The site on this YhzD-like protein from Salibacterium poses a problem of mixed chemistry. Acidic side chains crowd around a phenylalanine on one side, while a lysine sits among nonpolar residues on another. A binder has to cover the greasy surfaces without stripping water from charges that it cannot pair. The binder here is an antibody Fv, and all structures and binding outcomes below come from computer prediction, not experiment.

Target sequence: MNKYIYSYHIISTDEKSRFGVPASSQEEADAGIREAIADIEFTEPEDVQSITFDSVIKETDNYFECEGCT

Starting Fv: VH: QVQLVQSGAEVKKPGSSVKVSCKASGGTSIVPGISWVRQAPGQGLEWMGRIGFIRRKPNYAQKFQGRVTITADESTSTAYMELSSLRSEDTAVYYCASVPRPDDPLIKGDPIWGQGTMVTVSS VL: DIQMTQSPSSLSASVGDRVTITCRASQGIIANLAWYQQKPGKAPKLLIYDASSLQTGVPSRFSGSGSGTDFTFTISSLQPEDIATYYCQQDSSYPWTFGGGTKVEIK

Predicted starting complex, target first:
């Protein structure tokens, strides 16, 4: 599975970070990312804001490709 | 490295309550919250609930809803789990666990676990 | 709640054997599955996250695969220090749930 990377902002702590989730498509990743971030941050989904797709990391042997990376 | 240190073992009678503490200390990593997991002797792991240190709204597994209260004190980096109306089947080791923020945000942080607290419920 | 059905409940194998453990989720969890190792008297240790990603510092003989509802954990060559109980855990939705565990012993 590919890993879909998102940037986000936690309102209660004013922290910004990135997190990646495995998914079969970006549509599937978009649907799940807010809850996934809330889980790792020990917070509620509404505390997670400014969720922005960043890039995708494709699974490849011995090499990593990053589509959409800057 | 951050460590989770739990309160000591307890022996309780049926119908009473127990309150277990879990203090995060040491290291430089931020501990965002605490989850509670128990394990009865010779049995598997059972997630009970969690709480964040900043957003202190707990989440509970439905099995424990109404009997468990999870609280946290950010100023002391300590979480508490209280289980009421104890029964003999509540005899277990109670663990706290957390995932400190990793240096690389693209990987899952390495979970840390407390040493466990044995709670024995007997008449 | 998402139920996790893990099998077998126990197994015995020789040093050097390939060991395979399976876990089935009651509904799709994509790849939101972790594998833990627990030795007697110790807290669980994370080995695999996101179904197939090896945690830092975990030996490469451990691996995981699967997506959706069916997942597999493999020890390619069993070592004496791998005697433990292994658990799968889903982290797709609350409440987080564990499989029943697989006790691995050396013959």
């Amino acid at each position: 599975m590919n890993k879909y990377i998102y940037s986000y902002h936690i309102i209660s702590t004013d922290e910004k970070s990135r997190f990646g989730v495995p998914a079969s498509s970006q549509e599937e990743a978009d649907a799940g990312i807010r809850e996934a971030i809330a889980d790792i941050e020990f917070t509620e989904p509404e505390d997670v804001q400014s969720i922005t797709f960043d890039s995708v990391i494709k699974e490849t042997d011995n090499y990593f490709e990053c589509e959409g990376c800057t | 490295q951050v460590q989770l240190v739990q309160s000591g073992a307890e022996v309780k009678k049926p119908g009473s309550s127990v309150k277990v503490s879990c203090k995060a200390s040491g290291g430089t990593s931020i501990v965002p919250g605490i989850s509670w997991v128990r394990q009865a002797p010779g049995q598997g792991l059972e997630w009970m609930g969690r709480i964040g240190f900043i957003r202190r709204k707990p989440n509970y597994a439905q099995k424990f809803q109404g009997r468990v209260t999870i609280t946290a004190d950010e100023s002391t980096s300590t979480a508490y789990m209280e289980l009421s109306s104890l029964r003999s089947e509540d005899t277990a080791v109670y663990y706290c666990a957390s995932v400190p923020r990793p240096d690389d945000p693209l990987i899952k942080g390495d979970p840390i676990w407390g040493q466990g607290t044995m709670v024995t419920v007997s008449s | 709640d998402i139920q996790m059905t893990q099998s077998p409940s126990s197994l015995s194998a020789s040093v050097g054997d390939r060991v395979t453990i399976t876990c089935r989720a009651s509904q799709g969890i994509i790849a939101n599955l972790a594998w833990y190792q627990q030795k007697p008297g110790k807290a669980p240790k994370l080995l695999i996250y996101d179904a197939s990603s090896l945690q830092t510092g975990v030996p490469s003989r451990f691996s995981g695969s699967g997506s959706g509802t069916d997942f597999t954990f493999t020890i390619s060559s069993l070592q004496p220090e791998d005697i433990a109980t292994y658990y799968c855990q889903q982290d797709s939705s609350y409440p987080w749930t564990f499989g029943g565990g697989t006790k691995v012993e050396i013959k």

Heavy and light chain residues carry the prefixes H: and L:, and target residues have none. Numbering runs sequentially along each chain and follows no antibody scheme. Each design is compared with the parent, meaning the best sequence up to that point.

At the start, H:Pro32 and H:Arg50 lie against Phe42, and H:Arg50 hydrogen-bonds to the backbone of Asp39 and Thr43. H:Arg55 forms a salt bridge with Asp47, as H:Arg101 does with Glu15 and Glu41. The light chain meets Met1, Pro22, Glu28 and Asp39, and L:Asp50 pairs with Lys3.

The first design, H:Pro32Leu in CDR-H1, is a better predicted binder. Proline rests on Phe42 alone, whereas leucine keeps that contact and reaches Glu41. The longer nonpolar side chain probably covers this patch more fully. Backbone hydrogen bonds also appear in CDR-H3, from H:Pro105 to Gly20 and from H:Leu106 to Lys3, so some of the benefit may be indirect. This design becomes the parent.

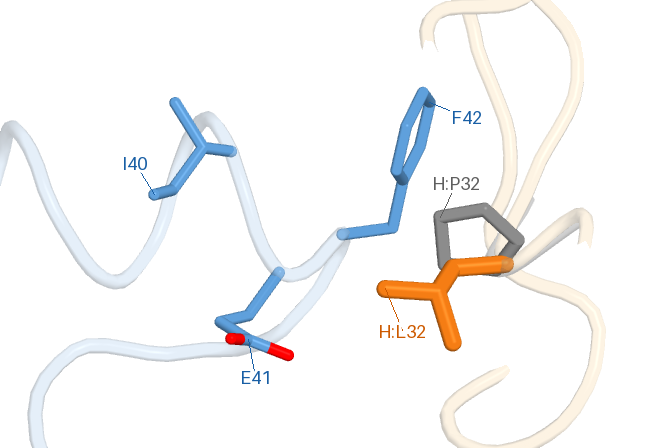
H:Pro32Leu beside Ile40, Glu41 and Phe42, with the old side chain in gray, the new one in orange and target residues in blue. Only one of the repeated predictions is pictured each time, with dashes for its possible hydrogen bonds; the text follows the consensus of the predictions, so the two can differ.

Combining H:Val99Thr in CDR-H3 with L:Asp50Gly in CDR-L2 gives a much poorer predicted binder. H:99 only grazes Phe42 as either residue. Glycine at L:50, however, gives up the salt bridge to Lys3 and the contact with Pro22. The hydrogen bond from L:Ser53 to Lys3 goes too, and H:Pro105 leaves Ile5 and Phe19. A new salt bridge from H:Arg50 to Asp39 does not compensate. Losing the aspartate is the likelier cause, though the swaps are not separated.

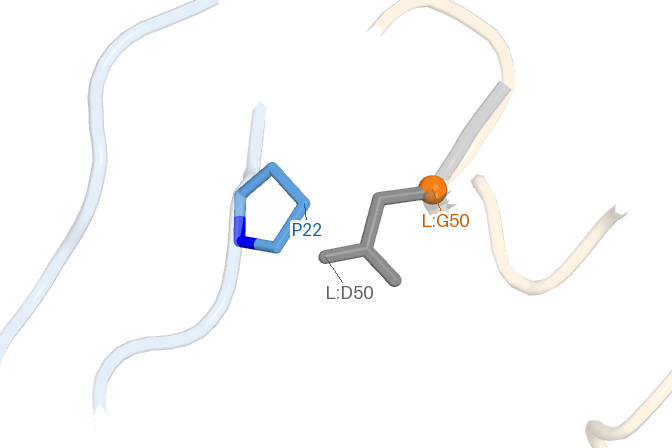
L:Asp50Gly near Pro22, with the old binder laid onto the new pose.

With L:Ser52Leu and L:Thr56Asp, both in CDR-L2, the Fv is a poorer predicted binder. Serine at L:52 skims Glu59, and leucine adds only a glancing contact with Asn62. L:56 has no lasting contact before or after. L:Ser53 again loses its hydrogen bond to Lys3, which suggests that one or both swaps disturb the loop. Neither is kept.

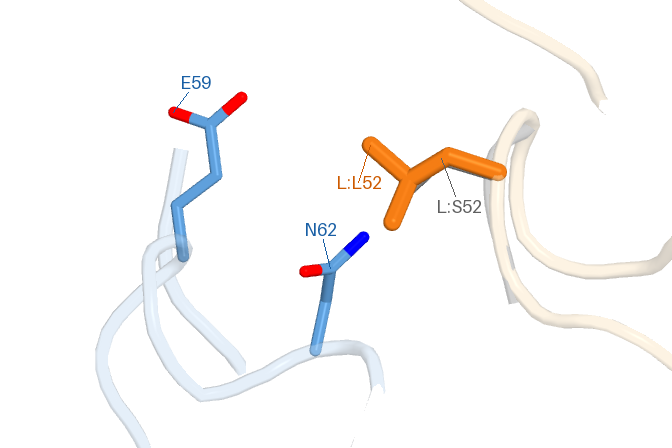
L:Ser52Leu with Glu59 and Asn62.

H:Ile34Phe, H:Asp104Asn, H:Leu106Met and L:Ile30Pro together make a far poorer predicted binder, and the complex cannot be modelled reliably. In the parent, H:Ile34 brushes Phe42 and H:Asp104 makes no stable contact. H:Leu106 lies against Lys3, Ile5 and Ile57, and L:Ile30 against Met1 and Glu28. A bulky ring in CDR-H1 or a proline in CDR-L1 could distort its loop, but no single swap can be blamed.

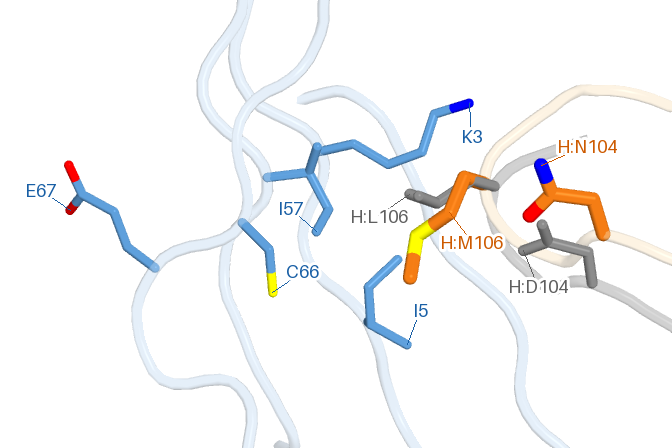
H:Leu106Met and H:Asp104Asn with Lys3, Ile5, Ile57, Cys66 and Glu67.

H:Leu32Asn on its own yields a much poorer predicted binder. Asparagine still touches Phe42 and now hydrogen-bonds to Glu41, while H:Arg101 gains a hydrogen bond to Ser17. The bonds from H:Pro105 to Gly20 and from L:Ser53 to Lys3 disappear. Asparagine is close to leucine in size, so polarity is the probable issue: an amide is costly to take out of water and covers an aromatic ring less favorably. Leucine stays.

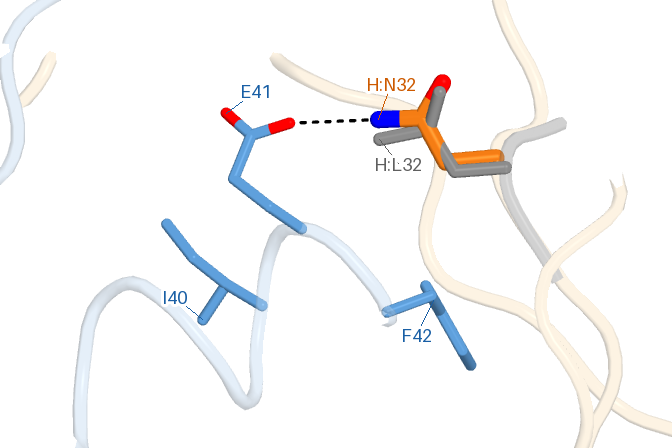
H:Leu32Asn beside Ile40, Glu41 and Phe42.

The conservative swap L:Asp50Glu produces a poorer predicted binder. Glutamate retains the Lys3 salt bridge and the Pro22 contact, but L:Ser53 no longer bonds to Lys3, and H:Pro105 loses both Ile5 and its backbone bond to Gly20. The extra methylene seems to satisfy the charge at a spacing that suits the neighboring contacts less well. The parent keeps its aspartate.

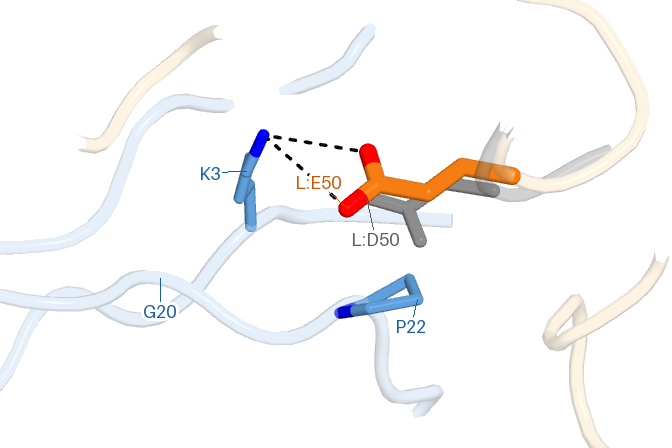
L:Asp50Glu with Lys3, Gly20 and Pro22.

A design carrying H:Leu106Ile and L:Ser53Val is a poorer predicted binder. Isoleucine keeps the backbone bond to Lys3 and the contact with Ile5, but no longer lies against Lys3 or Ile57. Valine has no hydroxyl to offer Lys3, and L:53 falls out of contact. Either loss could account for the result, and both swaps are dropped.

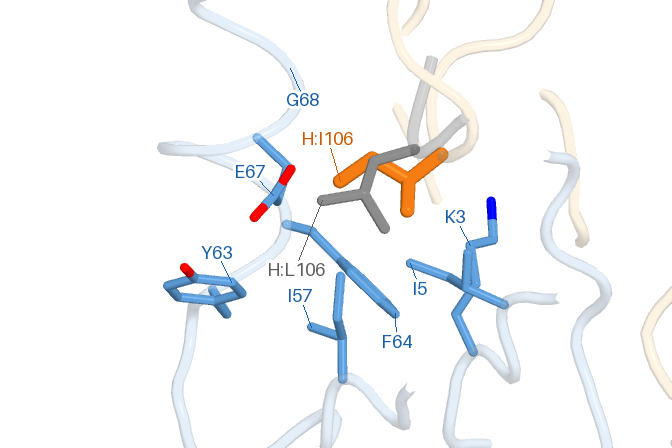
H:Leu106Ile with Lys3, Ile5, Ile57 and the nearby Tyr63, Phe64, Glu67 and Gly68.

Pairing H:Arg101Phe with L:Leu54Asp results in a far poorer predicted binder, with no trustworthy docked arrangement. The parent's arginine in CDR-H3 forms a salt bridge with Glu41, which phenylalanine cannot replace. L:Leu54 has no regular contact with the target, although a charge there could unsettle CDR-L2. The missing salt bridge is a plausible explanation, but it is not tested alone.

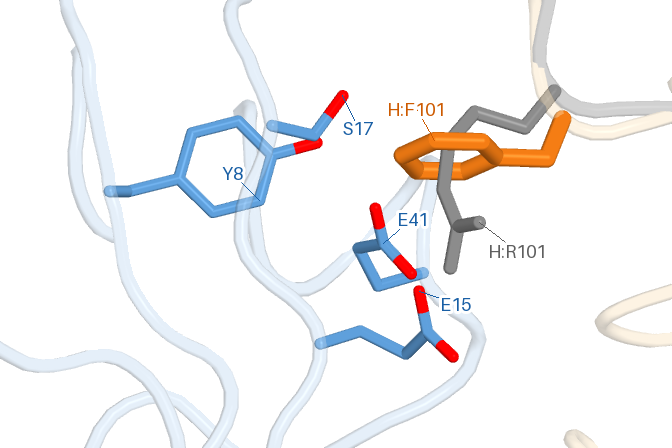
H:Arg101Phe with Tyr8, Glu15, Ser17 and Glu41, the variant laid onto the earlier design's pose.

H:Leu106Gly leaves predicted binding essentially unchanged. The side-chain contacts with Lys3, Ile5 and Ile57 vanish, while the backbone hydrogen bond to Lys3 survives. The leucine side chain apparently contributes little net benefit. That shifts suspicion for the earlier H:Leu106Ile and L:Ser53Val result toward the lost serine, although a branched isoleucine could carry its own penalty. The parent stays as it is.

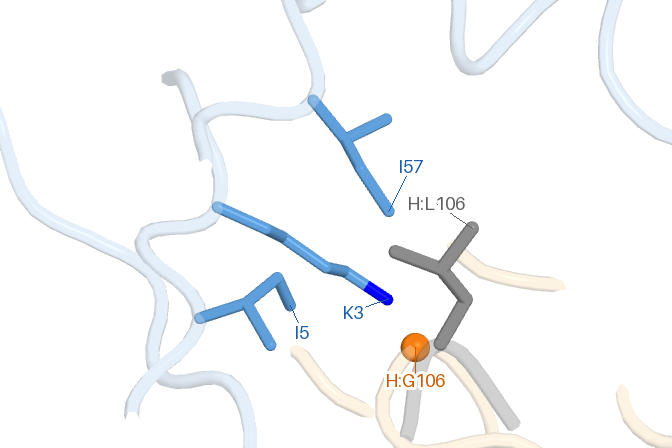
H:Leu106Gly with Lys3, Ile5 and Ile57.

L:Asn32Tyr in CDR-L1 and L:Tyr94Leu in CDR-L3 together give a better predicted binder. Asparagine hardly reaches Pro22, whereas tyrosine lies against both Val21 and Pro22, a nonpolar surface well suited to an aromatic ring. Leucine at L:94 keeps only a faint version of the contact with Asp39, and H:Leu106 loses its backbone bond to Lys3. The new tyrosine is the more plausible source of the gain, but both swaps pass into the new parent.

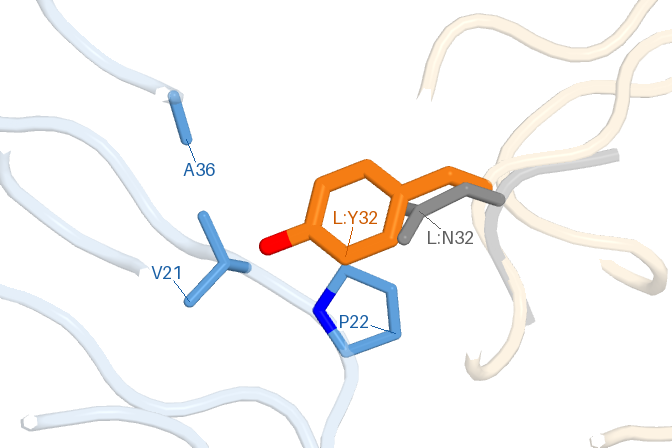
L:Asn32Tyr with Val21, Pro22 and Ala36.

Introducing H:Leu32Pro and L:Tyr32Ser makes a much poorer predicted binder. Proline retreats to Phe42 alone, and serine leaves Val21 and Pro22 uncovered. H:Arg55 also loses a salt bridge to Glu44, and H:Leu106 and L:Asp50 fit less closely against Lys3, while framework residue L:Ser67 picks up Met1. The result fits a need for nonpolar bulk at these positions, without showing how the cost divides. Both swaps are discarded.

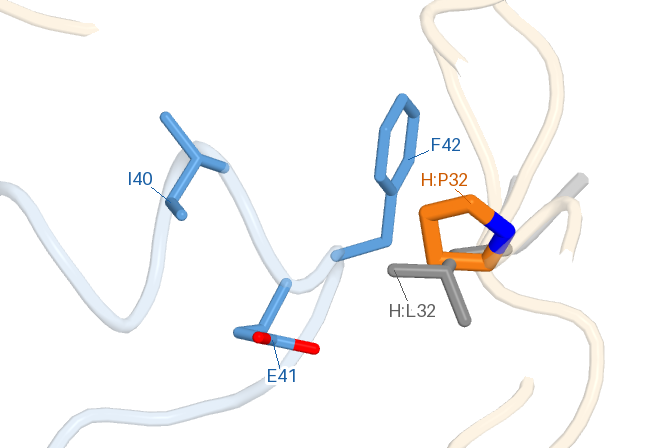
H:Leu32Pro beside Ile40, Glu41 and Phe42.

After H:Ile107Tyr in CDR-H3, the Fv is neither a better nor a poorer predicted binder. Neither side chain holds a contact with the target, which may be why the larger ring is tolerated. The adjacent H:Leu106 regains its backbone bond to Lys3 without evident benefit, and the parent is retained.

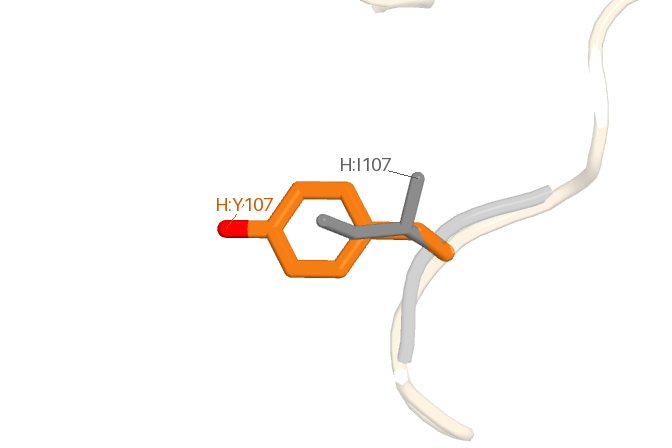
H:Ile107Tyr, with no target residue close enough to be drawn.

The set H:Gly52Gln, L:Ile30Met, L:Tyr32Ala and L:Asp91Asn is a far poorer predicted binder, and it docks differently. L:30 loses Met1 and Glu28, and L:32 loses Val21 and Pro22. H:52, formerly at the edge of Phe42, now meets Cys69 and bonds to the Thr70 backbone. L:91 trades a slight contact with Asp39 for a hydrogen bond to Glu67. These new bonds belong to another pose, so they are no guide to improving the original site.

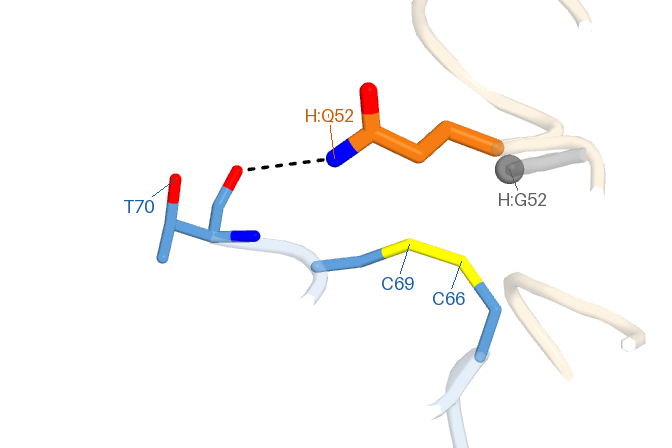
H:Gly52Gln with Cys66, Cys69 and Thr70, the old binder laid onto the new pose.

L:Trp96Tyr in CDR-L3 gives a predicted binder on a par with the parent. Tryptophan rests against Asp39, which the smaller ring only brushes, and H:Arg55 loses its salt bridge to Glu44. Neither interaction appears decisive here. Tryptophan is carried on.

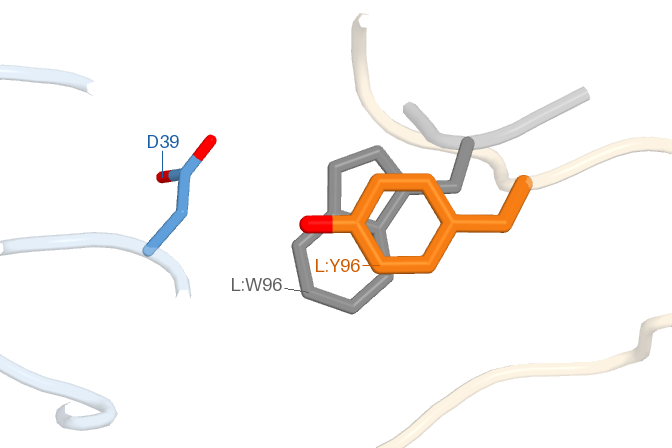
L:Trp96Tyr beside Asp39.

With H:Arg55Val, H:Leu106Gly, H:Ile107Tyr and L:Leu94Tyr, the design is a better predicted binder. Valine in CDR-H2 gives up the salt bridges to Glu44 and Asp47 and sits loosely near them and Ser12, Phe42 and Thr43. In CDR-H3, H:Gly106 exchanges side-chain contacts for the backbone bond to Lys3, H:Tyr107 skims Phe19, and H:Pro102 settles against that ring. The restored L:Tyr94 lies against Asp39 and hydrogen-bonds to it, which leucine cannot do with its side chain.

The swaps at H:106 and H:107 are each neutral alone in earlier designs, so the gain may come from L:Tyr94, from H:Val55 or from the combination. The arginine's salt bridges are dispensable in this setting, perhaps because water competes for those charges. All four swaps enter the parent.

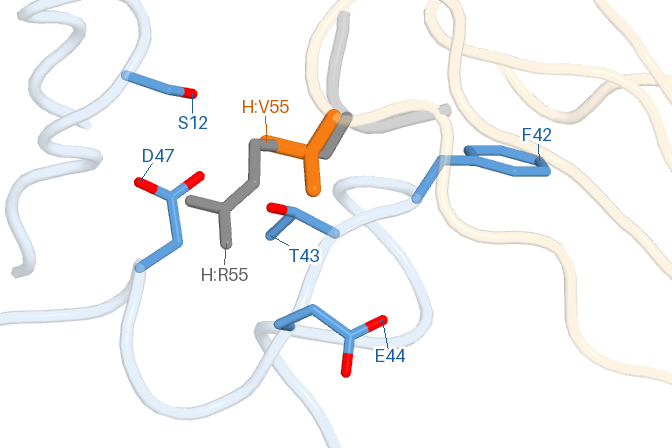
H:Arg55Val with Ser12, Phe42, Thr43, Glu44 and Asp47.

A much poorer predicted binder results from H:Val55His, H:Gly106Trp, H:Tyr107Ile and L:Asp50Phe, and its position on the target is uncertain. The swaps at H:55 and H:107 replace residues with only light contacts. The other two put large rings where the parent engages Lys3, and remove that lysine's charge partner. Crowding around an unpaired lysine is a reasonable but unproven cause. The parent stands.

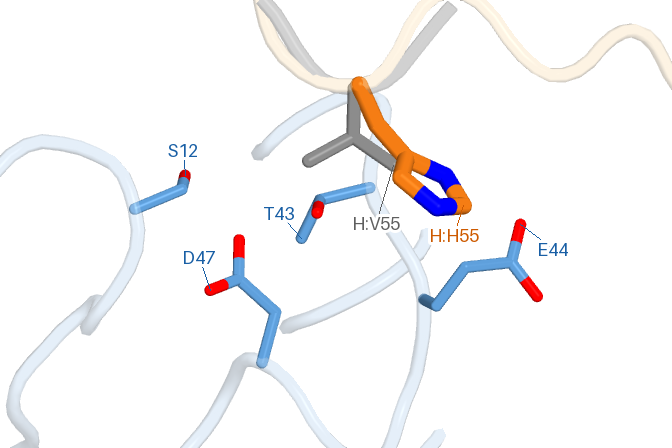
H:Val55His with Ser12, Thr43, Glu44 and Asp47, the variant laid onto the earlier design's pose.

H:Ile51Leu, H:Gly52Lys, L:Ala31Met and L:Tyr49Ser amount to a far poorer predicted binder, again without a dependable model of the complex. In the parent, H:Ile51 and H:Gly52 border Phe42, L:Ala31 fits against Met1 and Pro22, and framework residue L:Tyr49 grazes Lys3. Long side chains may lack room where glycine and alanine sit, but the contacts cannot identify the cause. None of the swaps is adopted.

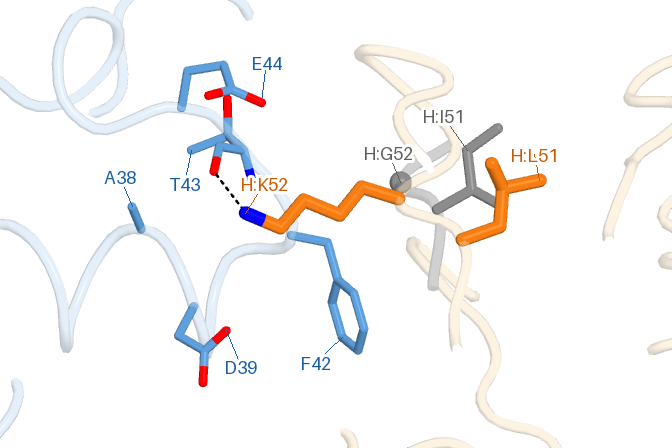
H:Gly52Lys and H:Ile51Leu with Ala38, Asp39, Phe42, Thr43 and Glu44.

The best design overall differs from the start by H:Pro32Leu, H:Arg55Val, H:Leu106Gly, H:Ile107Tyr and L:Asn32Tyr. It is a far better predicted binder than the starting Fv, and its interface is modelled with confidence.

Final Fv: VH: QVQLVQSGAEVKKPGSSVKVSCKASGGTSIVLGISWVRQAPGQGLEWMGRIGFIVRKPNYAQKFQGRVTITADESTSTAYMELSSLRSEDTAVYYCASVPRPDDPGYKGDPIWGQGTMVTVSS VL: DIQMTQSPSSLSASVGDRVTITCRASQGIIAYLAWYQQKPGKAPKLLIYDASSLQTGVPSRFSGSGSGTDFTFTISSLQPEDIATYYCQQDSSYPWTFGGGTKVEIK

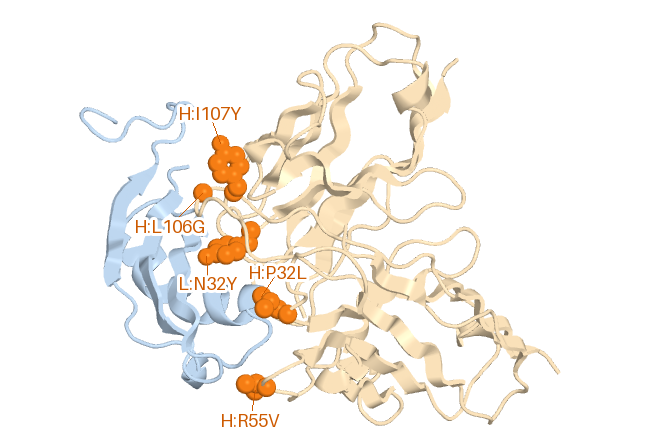
The whole final complex, with the target in pale blue, the binder in pale orange and side chains that differ from the start as orange spheres.

The predictions favor nonpolar cover on two patches of this target. Leucine at H:32, against Glu41 and Phe42, has the most direct support, outperforming both proline and asparagine. An aromatic ring at L:32 appears to suit Val21 and Pro22, although it is only tested alongside other swaps. L:Ile30 and L:Ala31 extend the cover to Met1, while H:Pro102 and H:Pro105 lie against Phe19, with H:Pro105 also bonding to the Gly20 backbone.

Among polar contacts, the models favor the short acid L:Asp50 and the hydroxyl of L:Ser53 at Lys3. On the acidic side, the best design retains H:Arg101 at Glu41, H:Lys57 at Glu44, L:Tyr94 at Asp39, and H:Arg50 along the backbone of Asp39 and Thr43, though their individual contributions are not isolated. There is more freedom elsewhere: H:55 need not be charged, H:106 can do without a side chain, and H:107 and L:96 accept tyrosine.

The predictions argue against a polar amide at H:32, against lengthening or removing the acid at L:50, and, less directly, against shrinking L:Tyr32, replacing H:Arg101 or enlarging H:Gly52. An added hydrogen bond or salt bridge is not enough to improve predicted binding when the fit around Phe42, Pro22 or Lys3 suffers for it.